Researcher: The target is a protein from Desulfonauticus annotated as containing a zinc- or iron-chelating domain, and we may be looking at just one domain. The binder is an 84-residue minibinder.

Target sequence: MDKEIFYCQKCGHCCEGKGGIVVSLEEQNKISSFLNLSIEQFQKKYLEKNQDKDVIKTKNNVCIFFDPKKGCGIHPVKPKVCAAWPFFRGNLVDENAFEMAKTYCPGINKNVSFEKFKKYGISYLKENNLICEEKKGPTALQIKDLL

Starting binder: MKVEEVKEEIKKLIEKSPFKNFPDIYSFLLKVLNLEPKSESDFKKKAQREIHRFYNYHPFTDEEEKAFRSLLKALKEILEKLKQ

Folding the sequences together gives this model.
Amino acid sequence: MDKEIFYCQKCGHCCEGKGGIVVSLEEQNKISSFLNLSIEQFQKKYLEKNQDKDVIKTKNNVCIFFDPKKGCGIHPVKPKVCAAWPFFRGNLVDENAFEMAKTYCPGINKNVSFEKFKKYGISYLKENNLICEEKKGPTALQIKDLL
Amino acid sequence: MKVEEVKEEIKKLIEKSPFKNFPDIYSFLLKVLNLEPKSESDFKKKAQREIHRFYNYHPFTDEEEKAFRSLLKALKEILEKLKQ
């Protein structure tokens, strides 16, 4: 990650809100191994269903893994959706959404232009295999039309 | 401006917009109007969070996204009128 574009400050603003952190079985295996839990223990303790999708539980409308002092407790194995922030579709398509995201997330360099952010973000998503074109996948990662 | 004055401007956007064709955008705006903030800055923060959630989690059609982007420009301008 180019720190001149984005450097996470561990503020937790991107961890707020219900039902947004969809995790695949592969991601569940990575996180459970990191936590030294069986997949069944992990699922029972940290996952809930949202319709037909597995999502990470929230506590007080914030991701259960977020700690106000330490940040994300699973940061080294964070889900694909979490790894893609701040390069979500809205922030790459719309300059007003990008400017609001700079206010919302202190990790986004205040001086970076929309064009530089967009170009870097698309390249970053491609290079890290973070693009999702499945209808059931996260809308935030559906950027095929920007390629 | 104060929160109630900003909410009145948002209500005017609802009246002018073709929400008949975009019920999810209408529902999103009602969520923003129903926020219960502690202050003007808290309202701005909560509204920006709702915008983020809607834009990035809702499955837009191209037509709906175009409509929402126009609304988003107006919302950004309105929210900037809030007192610090």

Where does it sit?

Modeller: Its third and fourth helices lie against a helical stretch of the target from R89 to Y104, with nearby W85, F88 and loops around E16 and A140 completing the site. Every structure and change in binding here is a computational prediction, not an experimental observation.

Researcher: What do Y55F and P59D do to the starting binder?

Modeller: They are predicted to boost binding, and this mutant becomes the current lead. In helix 3, F55 keeps the tyrosine's contacts with target G90, D94 and A97 and adds V93, suggesting a patch that suits a nonpolar ring. The loop proline only grazes target T139, whereas D59 hydrogen-bonds to it and forms a salt bridge with target K53. Either edit could be responsible.

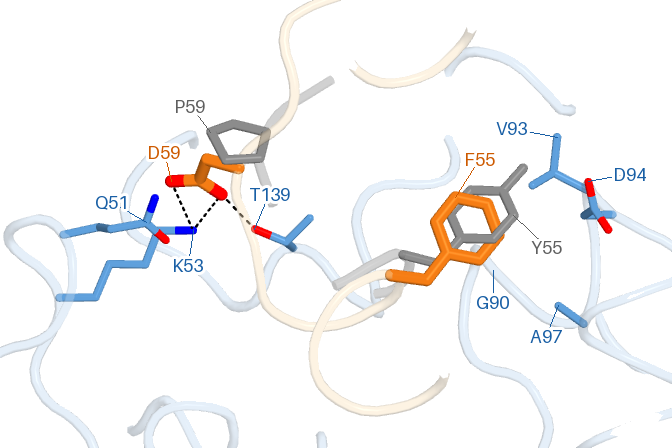
Y55F and P59D near target V93, K53 and T139, with old side chains gray, new ones orange and target residues blue. Throughout, dashed lines are the polar contacts of just the one model drawn; only those that persist from model to model count as bonds in the text.

Researcher: What about F55Y with Y57M?

Modeller: That is predicted to diminish binding sharply, so the lead stays. Y55 loses target V93 and D94, while M57, also in helix 3, keeps target G20 but lets go of F88. The restored hydroxyl may fit poorly, though the two effects can't be separated.

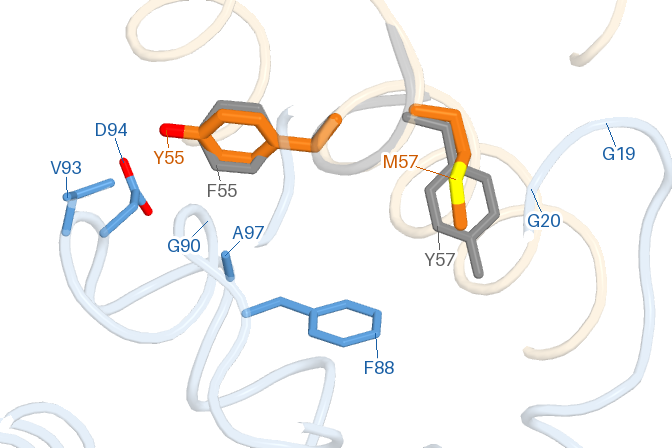
Y57M and F55Y with target G20, F88, V93 and D94.

Researcher: And Y57W with R69V?

Modeller: Predicted binding is greatly diminished, and we keep the lead. The mutant has no reliable placement, so only the old contacts offer clues. R69, in helix 4, makes a salt bridge with target D94 and a hydrogen bond to the V93 backbone, and valine's side chain can do neither. Tryptophan might also crowd target G20 and F88.

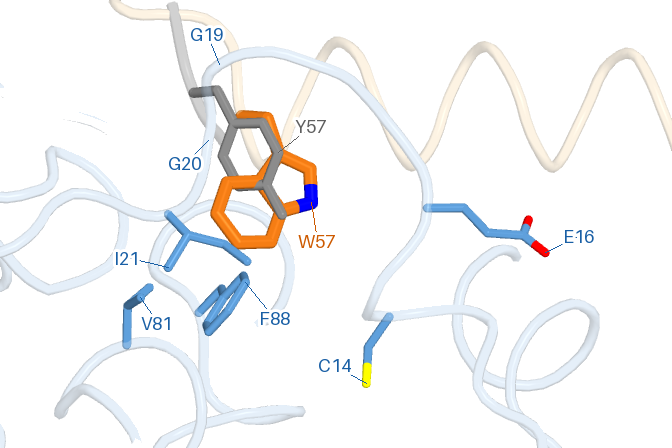
Y57W with target G19, G20 and F88.

Researcher: How do R49E and K76P fare?

Modeller: They are predicted to diminish binding and are dropped. In helix 3, E49 replaces a salt bridge to target E16 with a like charge beside it. P76 keeps target M100 but loses N96 and E99. Proline may also distort helix 4, where binder L72 slips off target N96, A97 and M100.

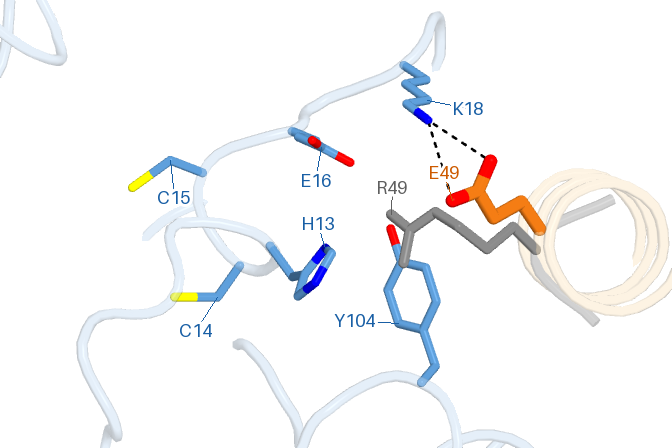
R49E with target E16 and Y104.

Researcher: Suppose we combine F55M and N56R?

Modeller: That is predicted to diminish binding substantially, leaving the lead in place. The binder shifts, and M55 only brushes target N91 and A97. N56 in the lead hydrogen-bonds to the backbones of target G90 and A140, but R56 makes only glancing contacts. A flexible chain and a long charged one probably can't reproduce the fit of a flat ring and a short amide.

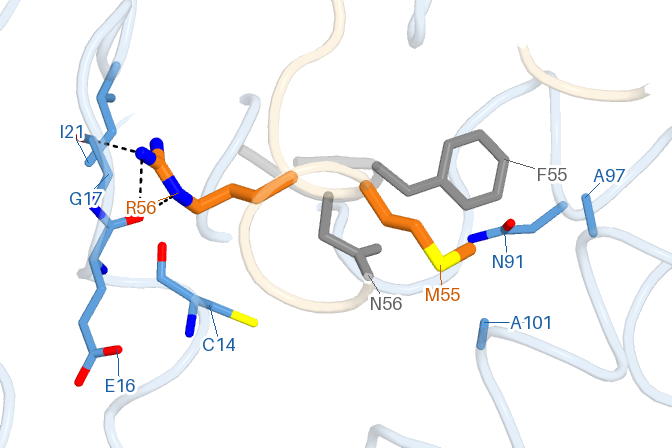
N56R and F55M near target C14, I21, N91 and A97, with the old binder laid onto the new pose.

Researcher: What if F55M comes with Y57A?

Modeller: Again, predicted binding is heavily diminished and the lead stands. No dependable pose emerges. Removing both rings plausibly leaves too little to cover the target's G90 to A97 patch and its G20 and F88.

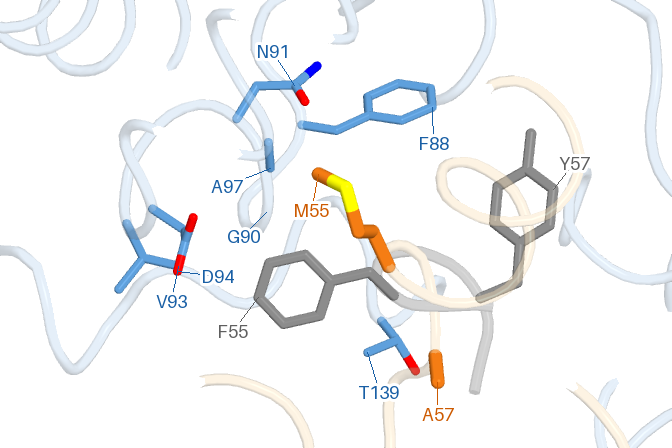
F55M and Y57A near target F88, G90 and A97, with the mutant laid onto the earlier design's pose.

Researcher: What happens with E65L and R69K?

Modeller: The pair is predicted to diminish binding severely and isn't kept. Its position on the target is uncertain. Leucine can't replace helix 4's salt bridge from E65 to target R89. Lysine keeps the charge at 69, but may be unable to engage target D94 and the V93 backbone together, as arginine's branched tip can.

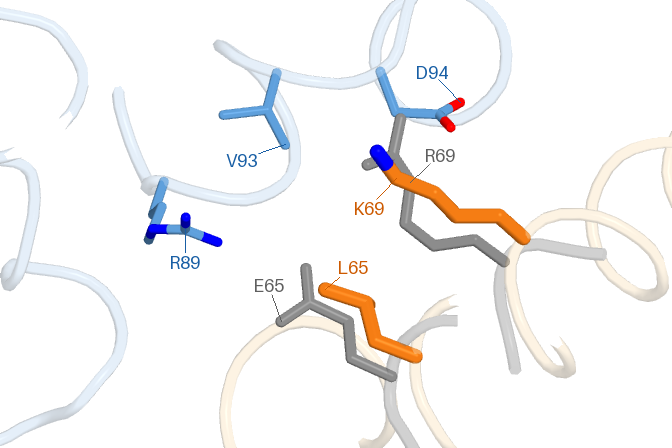
R69K and E65L with target R89, V93 and D94.

Researcher: And R49V plus I51A?

Modeller: Binding is predicted to stay about the same, so the lead does too. V49 gives up the salt bridge to target E16 and the contact with Y104, while A51 hardly reaches target M100. Binder K45 picks up target H13, which may compensate, but neither original side chain looks essential.

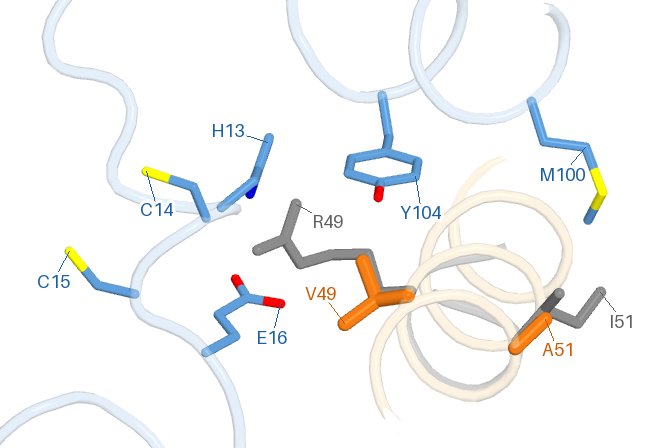
R49V and I51A with target E16, M100 and Y104.

Researcher: What do F55H and E65D give?

Modeller: Greatly diminished binding is predicted, so neither is retained. D65 still pairs with target R89, but H55 touches only G90, losing V93, D94 and A97. That points toward the smaller, more polar ring as the problem, without isolating it.

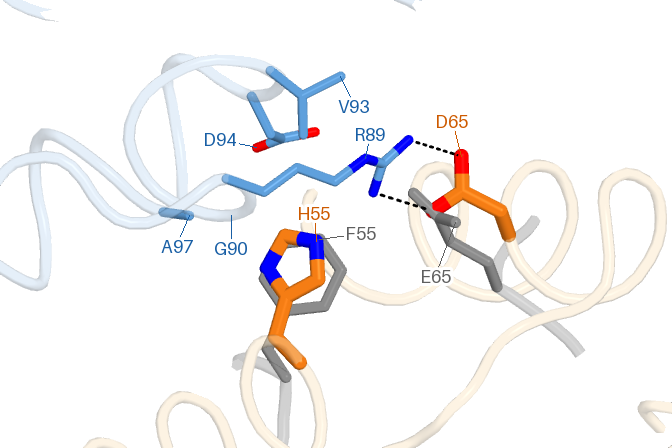
F55H and E65D with target R89, G90, V93 and A97.

Researcher: How about K44R and Q48M in helix 3?

Modeller: This mutant is predicted to boost binding and becomes the current lead. Neither residue at 44 touches the target consistently. M48 loses target T103 but stays against M100, a nonpolar partner that may suit it better than glutamine. Binder H52 also trades target F88 for A97, M100 and a hydrogen bond to N91, although N56 loses its backbone bond to A140. The gain may partly reflect this resettling.

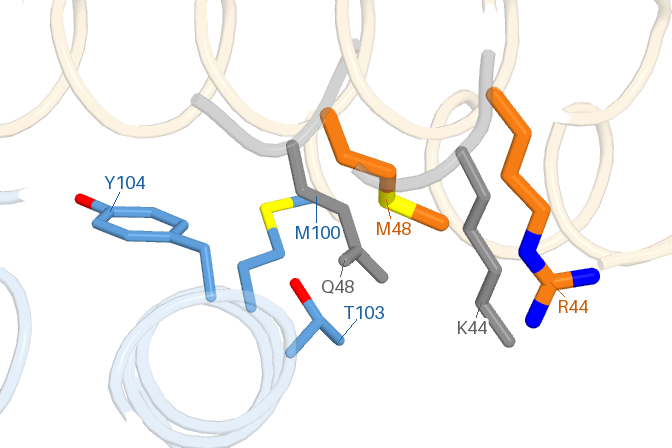
Q48M and K44R with target M100, T103 and Y104.

Researcher: What about P18R with H52V?

Modeller: Together they are predicted to boost binding, and both enter the current lead. Loop position 18 has no lasting target contact before or after. In helix 3, V52 retains histidine's contacts with target W85, A97, M100, A101 and Y104, while losing hydrogen bonds to N91 and Y104. This largely hydrophobic pocket plausibly prefers a compact nonpolar group, and binder N56 regains its bond to target A140. An indirect contribution from R18 remains possible.

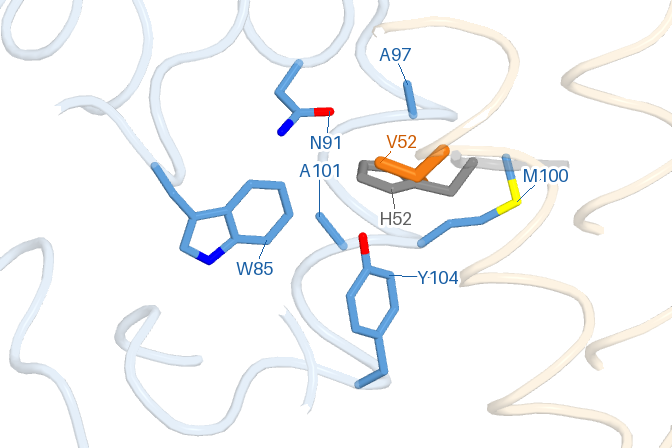
H52V with target W85, A97, M100, A101 and Y104.

Researcher: And E5D with K76R?

Modeller: Predicted binding is essentially unchanged, and so is the lead. Position 5, in helix 1, stays clear of the target. R76 touches target N96, E99 and M100 as lysine does, adding a hydrogen bond to N96 with no evident benefit.

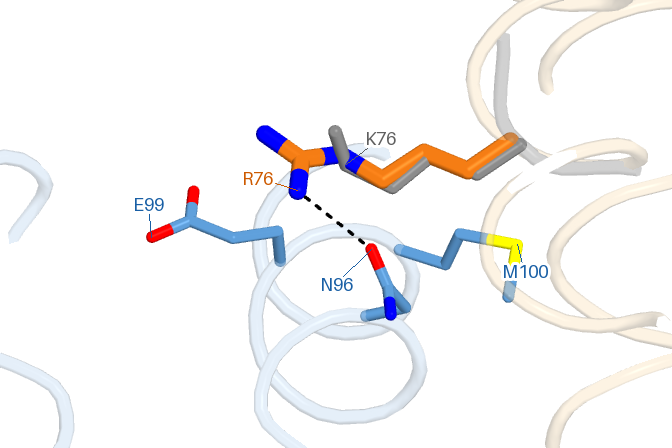
K76R with target N96, E99 and M100.

Researcher: What do K7R and Y57L do?

Modeller: They are predicted to leave binding much as it is and aren't adopted. Helix 1's position 7 is off the interface either way. L57 keeps target G20 but loses F88 and A140, so the ring seems dispensable here. That casts more suspicion on the partner edits in the earlier mutants at 57.

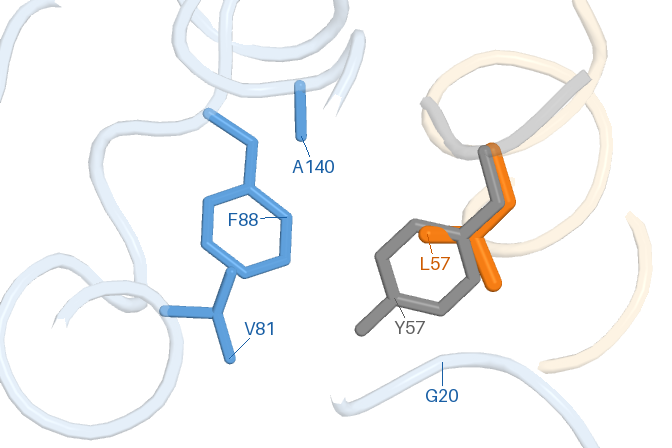
Y57L with target G20, F88 and A140.

Researcher: And V3I alongside K76R?

Modeller: No real change in binding is predicted, so the lead holds. Neither residue at 3, in helix 1, engages the target, and R76 again adds its bond to target N96 without an apparent gain.

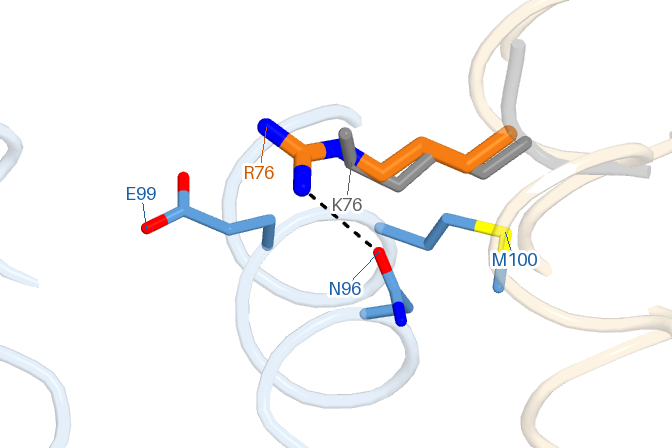
K76R beside target N96, E99 and M100.

Researcher: What if K76R comes with D59E?

Modeller: Predicted binding stays level, and the lead is retained. R76 behaves as before. The longer E59 loses the salt bridge to target K53 and the hydrogen bond to T139. Those bonds may be worth little, unless R76 offsets their loss.

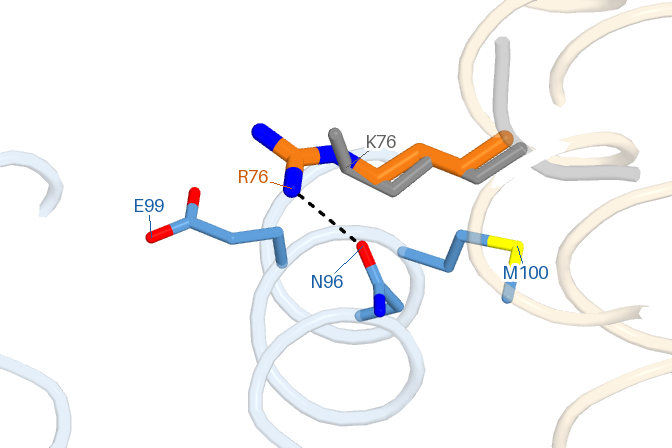
K76R among target N96, E99 and M100.

Researcher: How do R44K and Y57V compare?

Modeller: Binding is predicted to be similar, so we stay with the lead. Either residue at 44 only skims target T103, hinting that Q48M mattered more in that earlier pair. V57, like leucine, keeps just target G20, again suggesting tolerance for smaller nonpolar side chains.

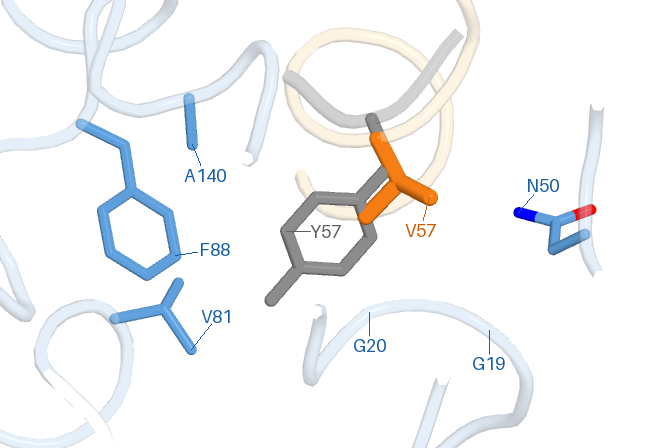
Y57V with target G20, F88 and A140.

Researcher: What about V52H with F55Y?

Modeller: Restoring both starting residues is predicted to diminish binding steeply, and the lead stays. H52 gains target F88 but loses A97, M100 and A101. Y55 loses target V93, and binder N56 loses a hydrogen bond to N91. Added polarity probably unsettles these adjoining patches.

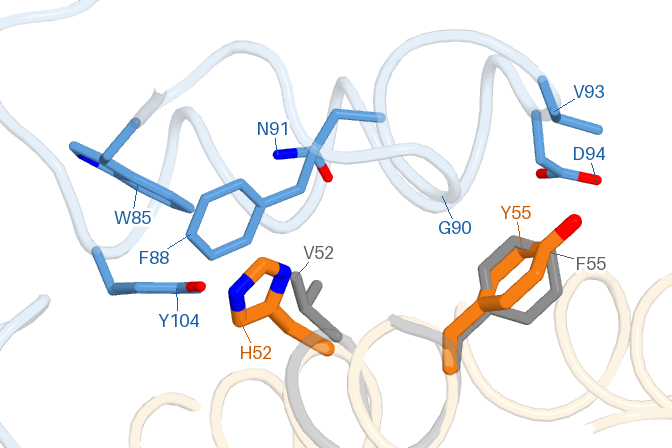
V52H and F55Y with target W85, F88, V93 and Y104.

Researcher: And R49Q with E65R?

Modeller: They are predicted to diminish binding and aren't carried forward. Q49 swaps the salt bridge to target E16 for a hydrogen bond to the H13 backbone. R65 puts a positive charge beside target R89, where there was attraction. Since valine is tolerated at 49 in an earlier mutant, that repulsion is the likelier cause.

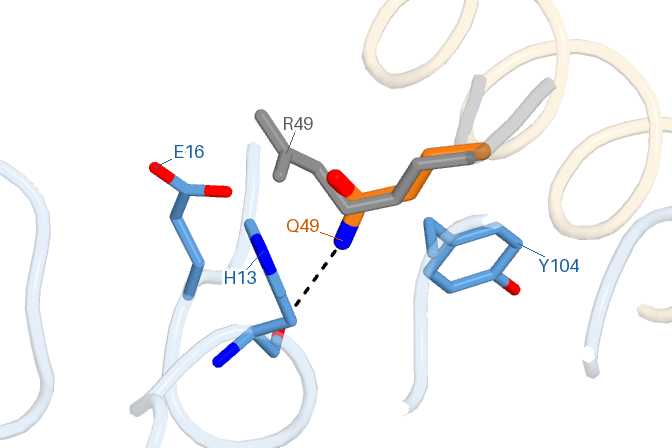
R49Q with target H13, E16 and Y104.

Researcher: Which design comes out best overall?

Modeller: The current lead, carrying P18R, K44R, Q48M, H52V, Y55F and P59D. It is predicted to boost binding greatly over the start, with a confidently modelled interface.

Final binder: MKVEEVKEEIKKLIEKSRFKNFPDIYSFLLKVLNLEPKSESDFRKKAMREIVRFFNYHDFTDEEEKAFRSLLKALKEILEKLKQ

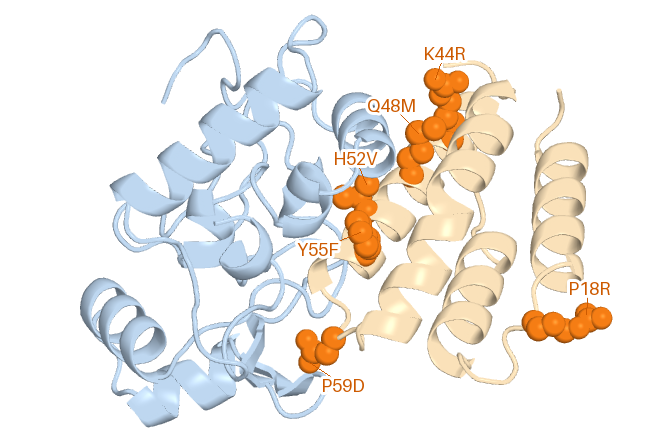
The final complex, with the target pale blue, the binder pale orange and side chains that differ from the start as orange spheres.

Researcher: So what does this target want from a binder?

Modeller: Edits come in pairs, so single preferences are inferences. The predictions favor a nonpolar face on helix 3: methionine at 48 against target M100, valine at 52 in the W85 to Y104 pocket, and phenylalanine at 55 over G90, V93, D94 and A97. Around it, they favor N56 hydrogen-bonding to target G90, N91 and A140, an acid at 65 facing target R89, and arginine at 69 facing D94. Binder positions 49, 51, 57 and 59 allow some variation, and 44 and 76 accept lysine or arginine.

They disfavor polar rings at 52 and 55, methionine at 55, arginine at 56, proline within helix 4, and like charges beside target E16 or R89.